Designing a nanobody against signal peptidase I

The target is signal peptidase I from Eubacteriales, an enzyme that cuts signal peptides from exported proteins. The sequence used may be one domain of it.

Target sequence: MEPSYHNMQLVVLNKIDRLYQLGDVIAFQCKELNSVLVKRIVAGEGDTAYIRNGTLYVNGVESLFYPPEAFLYSGLLEEPIQLGKGEYLVIGDNLSESRDSRYPEVGVVKTGTIIGKICR

Starting nanobody: QVQLVESGGGLVQAGDSLRLSCAASGLTLSNYIMGWFRQAPGREREFVASIWNEGSTTYGTDSVKGRFAISRDNAKNTMYLQMNSLKPEDTAVYYCAARHMRGVPGSSYYWGQGTQVTVSS

Backbone model:
Amino acid sequence: MEPSYHNMQLVVLNKIDRLYQLGDVIAFQCKELNSVLVKRIVAGEGDTAYIRNGTLYVNGVESLFYPPEAFLYSGLLEEPIQLGKGEYLVIGDNLSESRDSRYPEVGVVKTGTIIGKICR
Amino acid sequence: QVQLVESGGGLVQAGDSLRLSCAASGLTLSNYIMGWFRQAPGREREFVASIWNEGSTTYGTDSVKGRFAISRDNAKNTMYLQMNSLKPEDTAVYYCAARHMRGVPGSSYYWGQGTQVTVSS
């Protein structure tokens, strides 16, 4: 999400609408990193997601978020992750530098850790 | 009931342009991520392009990105794929797809029936 949010003065958090959708940019507390992270939801409740040959798949179809072979690092998504209620996967826009759901310290993001979504 | 119907395919010469349309009924495009896929005979279906409800786009390869443009008109409930500088390797059945921004198990994508694009050398 770094390329999209260089100036936080222009960002408004929506803390009221807690219905999170694919493509929402969310701020959430990451306990392992002791930080608030800002990342984009790429898979949500009921989805199964994985990365194969650098391509993100959601429910067996190439994700509509990233081009094929965009991922040099698959991390936890080397194996399929089935998401339940209140569970989301997030990816940052700078794939080479983003610490996101591919990494164990972030992993699956649960609703209870989400502070709000970024208004645009 | 949801239907996606592609149109605008045909037989053209290399270098020509075509515009594909995907008309939707039974759903409101503004709640969906839309995309185009293609499948040539004997090959796996491949991603071509996608467009978000807010207009952000993604393309499958740099070659497609430089030649193809995805767009949509929410008022007409229709998505488009403008294909320029067509090459014989673009020959395929082109499918539109829609995924609700809130996923549910087992029903994540709606698919059209496809429209044939054939590019002769």
């Amino acid at each position: 999400m770094e390329p999209s949010y260089h100036n936080m003065q222009l960002v408004v958090l929506n803390k009221i609408d807690r219905l999170y959708q694919l493509g929402d940019v969310i701020a959430f507390q990451c306990k392992e990193l002791n930080s608030v992270l800002v990342k984009r939801i790429v898979a949500g409740e009921g989805d199964t997601a994985y990365i194969r040959n650098g391509t993100l798949y959601v429910n067996g179809v190439e994700s509509l978020f990233y081009p094929p072979e965009a991922f040099l690092y698959s991390g936890l998504l080397e194996e399929p992750i089935q998401l339940g209620k209140g569970e989301y996967l997030v990816i940052g826009d700078n794939l080479s530098e983003s610490r996101d759901s591919r990494y164990p310290e972030v992993g699956v993001v649960k609703t209870g850790t989400i502070i709000g979504k970024i208004c645009r | 009931q949801v239907q996606l119907v592609e149109s605008g395919g045909g037989l053209v010469q290399a270098g020509d342009s075509l515009r594909l349309s995907c008309a939707a009924s039974g759903l409101t495009l503004s709640n969906y991520i839309m995309g185009w896929f293609r499948q040539a005979p004997g090959r796996e279906r491949e991603f071509v392009a996608s467009i978000w409800n807010e207009g952000s786009t993604t393309y499958g390869t740099d070659s497609v990105k430089g030649r193809f443009a995805i767009s949509r008109d929410n008022a007409k409930n229709t998505m488009y794929l403008q294909m320029n500088s067509l090459k014989p390797e673009d020959t395929a059945v082109y499918y539109c797809a829609a995924r609700h921004m809130r996923g549910v198990p087992g029903s994540s994508y709606y698919w059209g029936q496809g429209t044939q694009v054939t590019v002769s050398s």

The site consists mostly of loops. The starting binder covers the target's hydrophobic L22, V61, L64 and F65, while its CDR3 forms salt bridges with target E45 and D47. Numbering is sequential along each chain and follows no antibody scheme. However plausible they seem, all structures and binding effects here are computed, not measured. Each step mutates the working design, the best binder so far, and is compared with it.

1. What happens when R99A removes a charged side chain from CDR3? Prediction: the mutation is neutral, and is not kept. Alanine cannot make the arginine's salt bridge with target D47, so that bridge may matter little, although the variant's binding position is too uncertain to confirm this.

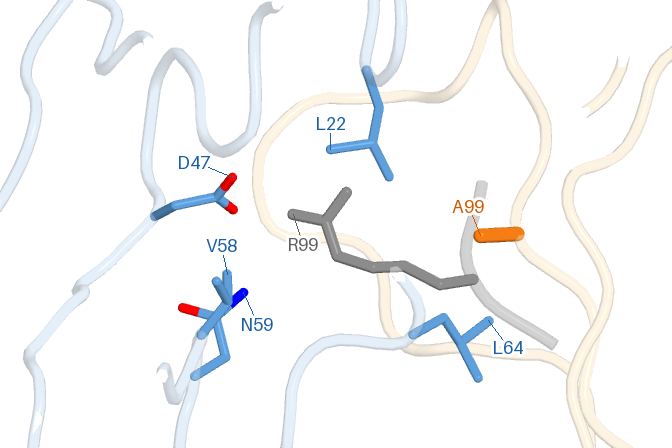
R99A, with the old side chain gray, the new one orange, and target residues including D47, V58 and N59 blue. These views use one predicted model apiece and draw its polar contacts as dashes; the text counts only contacts that most of the models share.

2. How does W52L in CDR2 fare? Prediction: it is harmless but brings no gain, so tryptophan stays. Tryptophan touches target L22, G23 and F65, whereas leucine reaches only F65. New hydrogen bonds from binder F47 and V104 to target E62 and E45, respectively, may compensate.

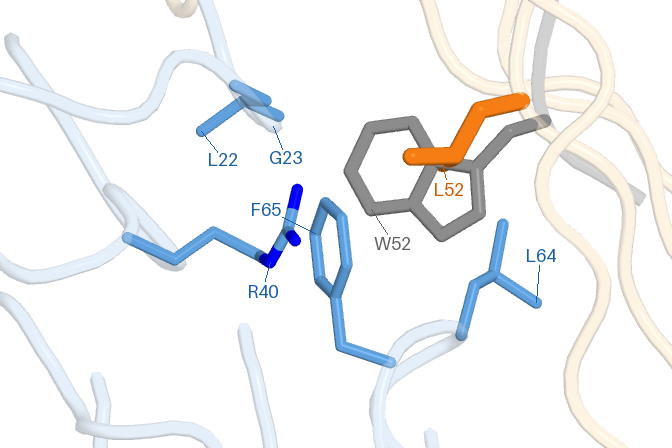
W52L near target L22, G23 and F65.

3. What do E54D, A97M, P105S and Y109R do together? Prediction: they boost binding, and all four enter the working design. In CDR2, D54 gains a salt bridge with target R40 and a hydrogen bond to target Y5, where glutamate had no steady partner. In CDR3, M97 grazes target L64, and S105 loses proline's contact with target G46. R109 keeps the contact with target L64 but trades target V61 for a hydrogen bond to the E62 backbone.

The binder also shifts: its S56 now bonds to target R40, and its S50 moves from the backbone of target L64 to that of F65. No single mutation can be given the credit.

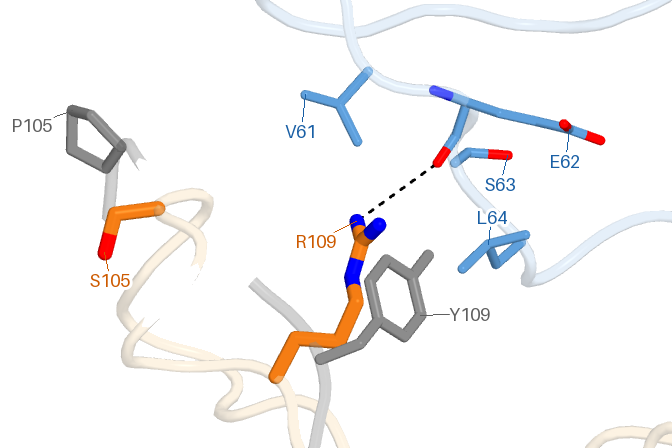
Y109R and P105S, with the old binder laid onto the new pose and target V61, E62 and L64 drawn.

4. Suppose T58R puts a long, charged side chain into CDR2: what follows? Prediction: it is strongly deleterious, and is dropped. Threonine rests against target P67, while the arginine variant cannot be placed reliably. The space may be too tight for it.

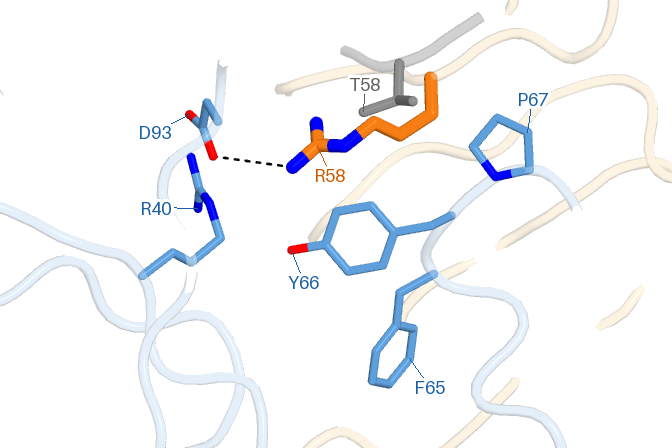
T58R near target F65, Y66 and P67.

5. What about S56R, T58V, M97L and R102N at once? Prediction: the set greatly diminishes binding, and none is kept. Beforehand, binder S56 hydrogen-bonds to target S4 and R40, T58 meets target P67, and M97 and R102 brush target L64 and Q21. Afterward, no dependable arrangement emerges. Repulsion between the new R56 and target R40 is plausible, but the four effects cannot be separated.

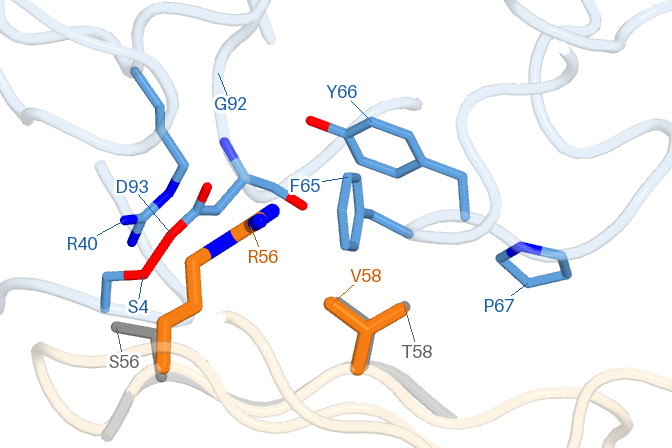
S56R and T58V laid onto the earlier pose, near target S4, R40 and P67.

6. Does M101K in CDR3 change anything? Prediction: it is neutral, so methionine stays. Both residues lie against target Q21 and share a backbone hydrogen bond with target L22, a bond that needs no particular side chain. Binder W52 picks up target Y66, but lysine's charge finds no partner.

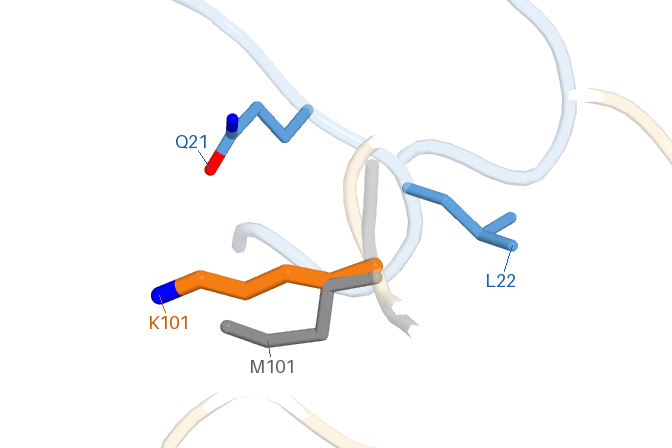
M101K beside target Q21 and L22.

7. What does removing one methyl group through T58S do? Prediction: it is very harmful, and threonine stays. The serine variant has no well-defined position on the target. Threonine's branched side chain may be needed to fit against target P67 or to steady the binder's own backbone.

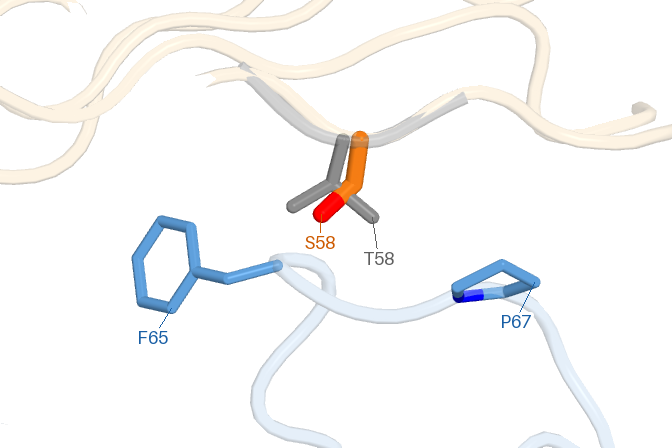
T58S beside target F65 and P67.

8. How does the interface respond to S50E in CDR2? Prediction: binding is sharply diminished, and the mutation is discarded. Serine hydrogen-bonds to the backbone of target F65, whereas glutamate leaves the complex uncertain. A larger, charged group probably fits poorly against this hydrophobic loop.

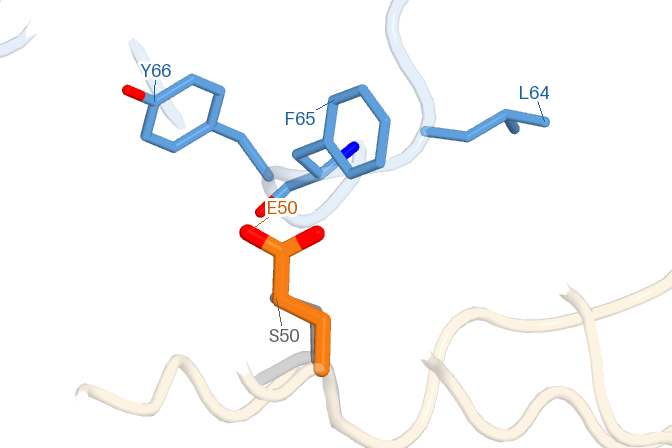
S50E laid onto the earlier pose, near target L64, F65 and Y66.

9. And D54S, further along CDR2? Prediction: it is highly deleterious, so aspartate remains. Aspartate pairs with target R40 and hydrogen-bonds to target Y5, while the serine variant has no reliable placement. Losing the negative charge opposite that arginine is a likely cause.

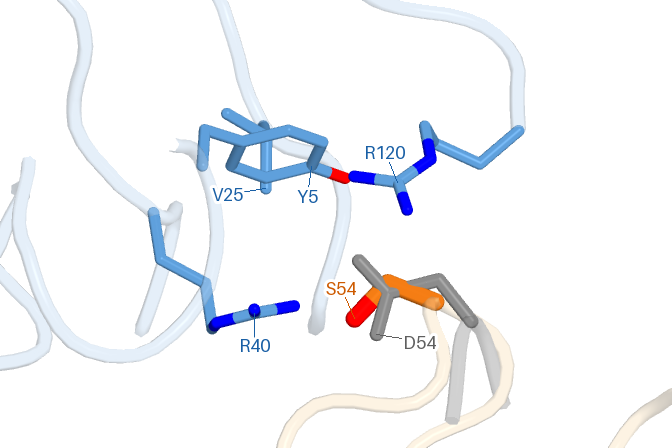
D54S laid onto the earlier pose, near target Y5, R40 and R120.

10. What comes of M97I at the base of CDR3? Prediction: it is neutral, and is not carried forward. Isoleucine sits more fully against target L64 than methionine does. Binder S50, W52 and R102 gain contacts while R99 loses its contact with target L22, and these changes apparently add up to little.

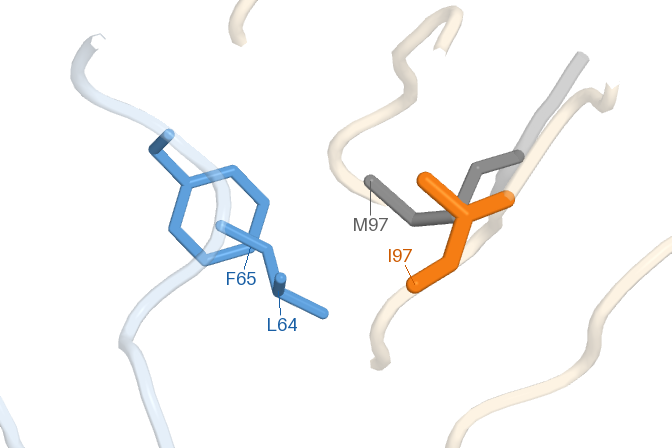
M97I beside target L64 and F65.

11. What if M101R brings arginine to this CDR3 position? Prediction: it is strongly beneficial, and joins the working design. Arginine preserves methionine's contacts, adds packing and another hydrogen bond with target L22, and forms a salt bridge with target D24. Binder W52 gains target Y66, but it did so with lysine too. Arginine's reach and its broad hydrogen-bonding tip therefore seem to matter more than charge alone.

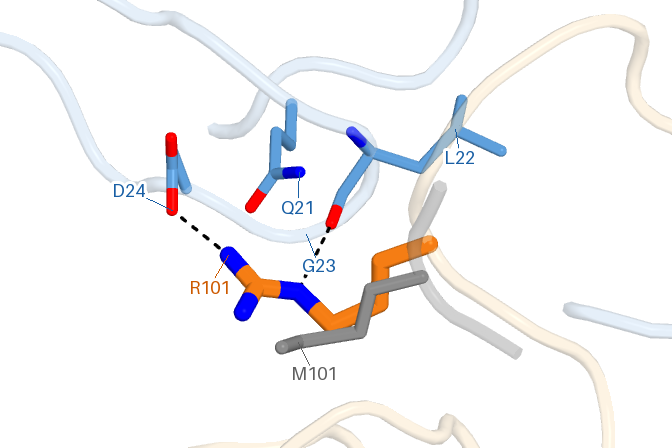
M101R near target Q21, L22 and D24.

12. How does V104T, a polar swap of similar shape in CDR3, turn out? Prediction: it is harmless, with no advantage, so valine stays. Valine only skims target D47 and N59. Threonine lies against the former and bonds to the latter through its backbone, perhaps gaining no more than it costs to shed water.

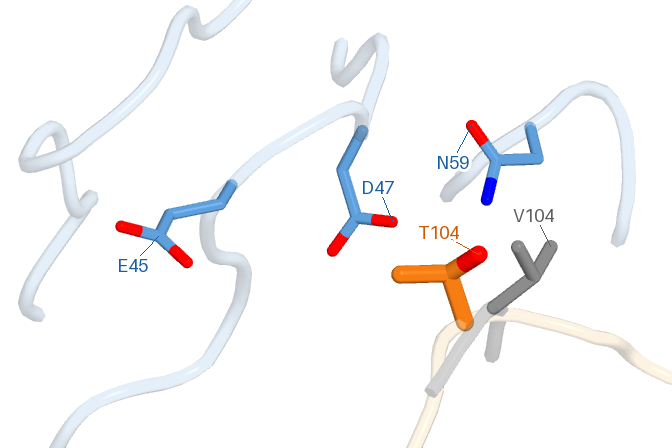
V104T near target E45, D47 and N59.

13. What is the effect of R101L? Prediction: it greatly diminishes binding, and arginine is retained. Leucine makes only glancing contact with target L22, losing the hydrogen bonds there, the packing against target Q21 and the bridge to target D24. Hydrophobicity seems a poor substitute for that polar network.

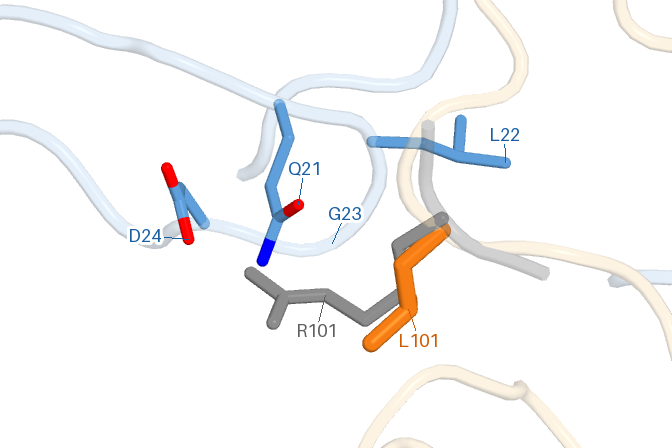
R101L near target Q21, L22 and D24.

14. What happens when D54W introduces an aromatic ring? Prediction: it is severely harmful, and is dropped. Tryptophan cannot form aspartate's salt bridge with target R40, and no convincing complex results. With both a small and a large uncharged residue faring badly, charge is the likely requirement.

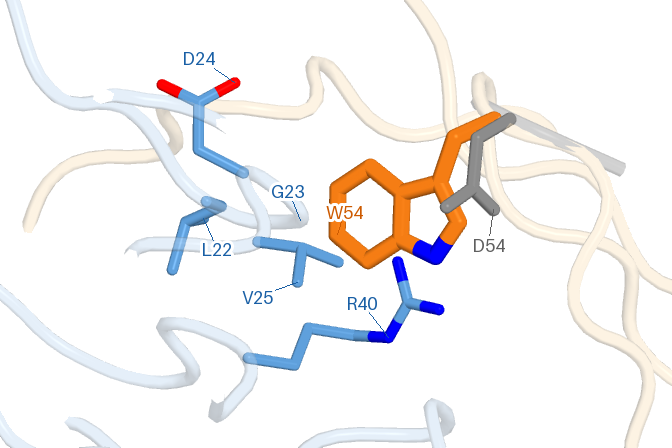
D54W laid onto the earlier pose, near target D24, V25 and R40.

15. Where does T58K lead? Prediction: it is strongly deleterious, and is not kept. Lysine exchanges threonine's packing, now against target Y66, for a hydrogen bond to the backbone of target D93. Binder S50 and R99 lose their bonds to the backbones of target F65 and S63, suggesting that the long side chain disturbs the hold on that loop.

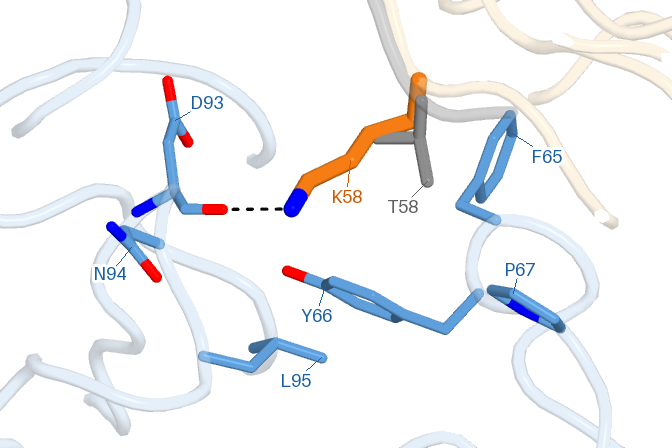
T58K near target F65, Y66 and D93.

16. What about another acid in CDR2, through N53E? Prediction: binding is much diminished, so asparagine stays. It lightly touches target L22, G23, D24 and R40, whereas the glutamate variant's position is unresolved. Repulsion from target D24, or simple crowding, could be responsible.

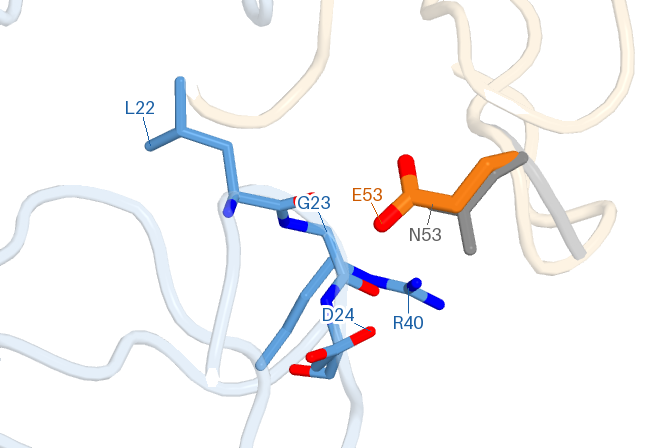
N53E laid onto the earlier pose, near target G23, D24 and R40.

17. How does R109L, late in CDR3, compare? Prediction: it is helpful, and enters the working design. Leucine gives up arginine's hydrogen bond to the backbone of target E62 but still rests on target L64. Binder M97 loses that same partner, while binder V104 settles against target V58 and F65 and bonds through its backbone to target N59. The benefit may come from this reseating of CDR3.

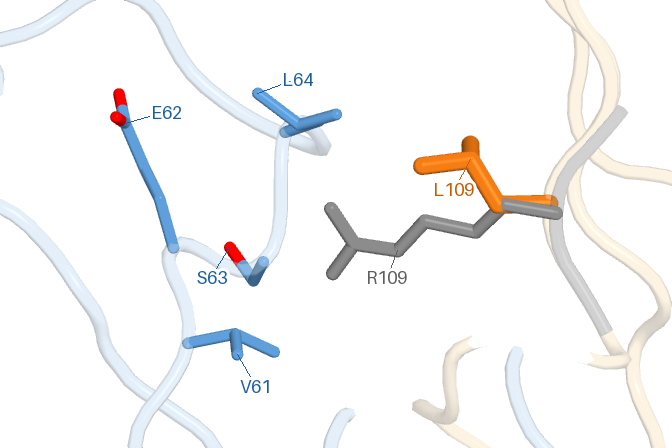
R109L near target V61, E62 and L64.

18. What do I33S, N53Y, R99Q and R101K produce in combination? Prediction: they are very harmful, and the working design is unchanged. S33 in CDR1 and Q99 both still meet target F65, and Y53 adds packing and a hydrogen bond with target D24. However, Q99 lacks the bond to the backbone of target S63, and K101 loses the bridge to target D24 and part of the hold on target L22. Elsewhere, binder S50, W52 and M97 gain packing as V104 loses some. The loss at position 101 fits steps 6 and 11, though its share is not isolated here.

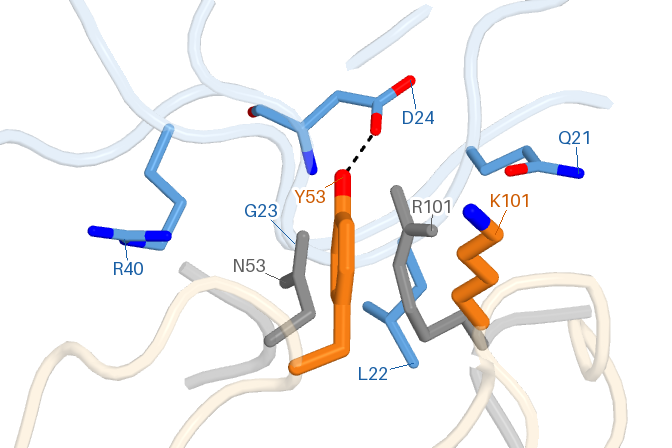
R101K and N53Y near target L22, G23 and D24.

The best design overall comes from step 17. It carries E54D, A97M, M101R, P105S and Y109L, and is predicted to bind far better than the starting nanobody, with a confidently modelled interface.

Final nanobody: QVQLVESGGGLVQAGDSLRLSCAASGLTLSNYIMGWFRQAPGREREFVASIWNDGSTTYGTDSVKGRFAISRDNAKNTMYLQMNSLKPEDTAVYYCMARHRRGVSGSSLYWGQGTQVTVSS

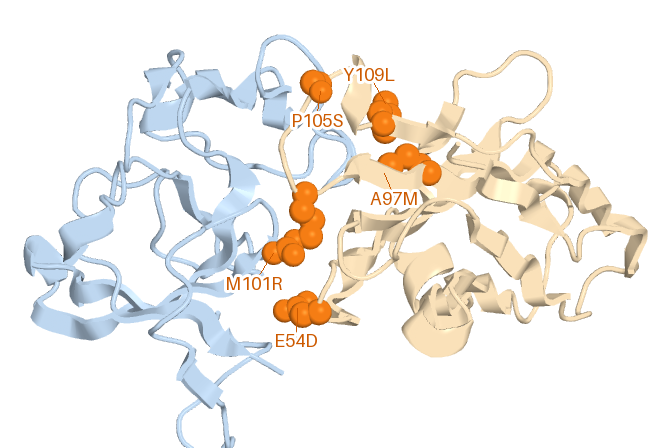
The final complex, with the target pale blue, the binder pale orange, and side chains that differ from the start as orange spheres.

What does this target want from a binder? The predictions favor two charged anchors beside a hydrophobic patch. One is aspartate at binder position 54, facing target R40 and supported by hydrogen bonds from binder S56 to target R40 and R120. The other is arginine at 101, holding target L22 and reaching target D24.

Across the target loop from L64 to P67, the predictions favor nonpolar cover, supplied by binder I33, F37, F47, W52, V104, L109 and W111, although several of these are never varied. Close to that loop, they favor a small hydrogen-bonding serine at 50 and threonine at 58. Positions 52, 97 and 104 tolerate the single swaps tried. The changes to avoid, by these predictions, are glutamate at 50 or 53, an uncharged residue at 54, serine or a long basic side chain at 58, and giving up arginine at 101.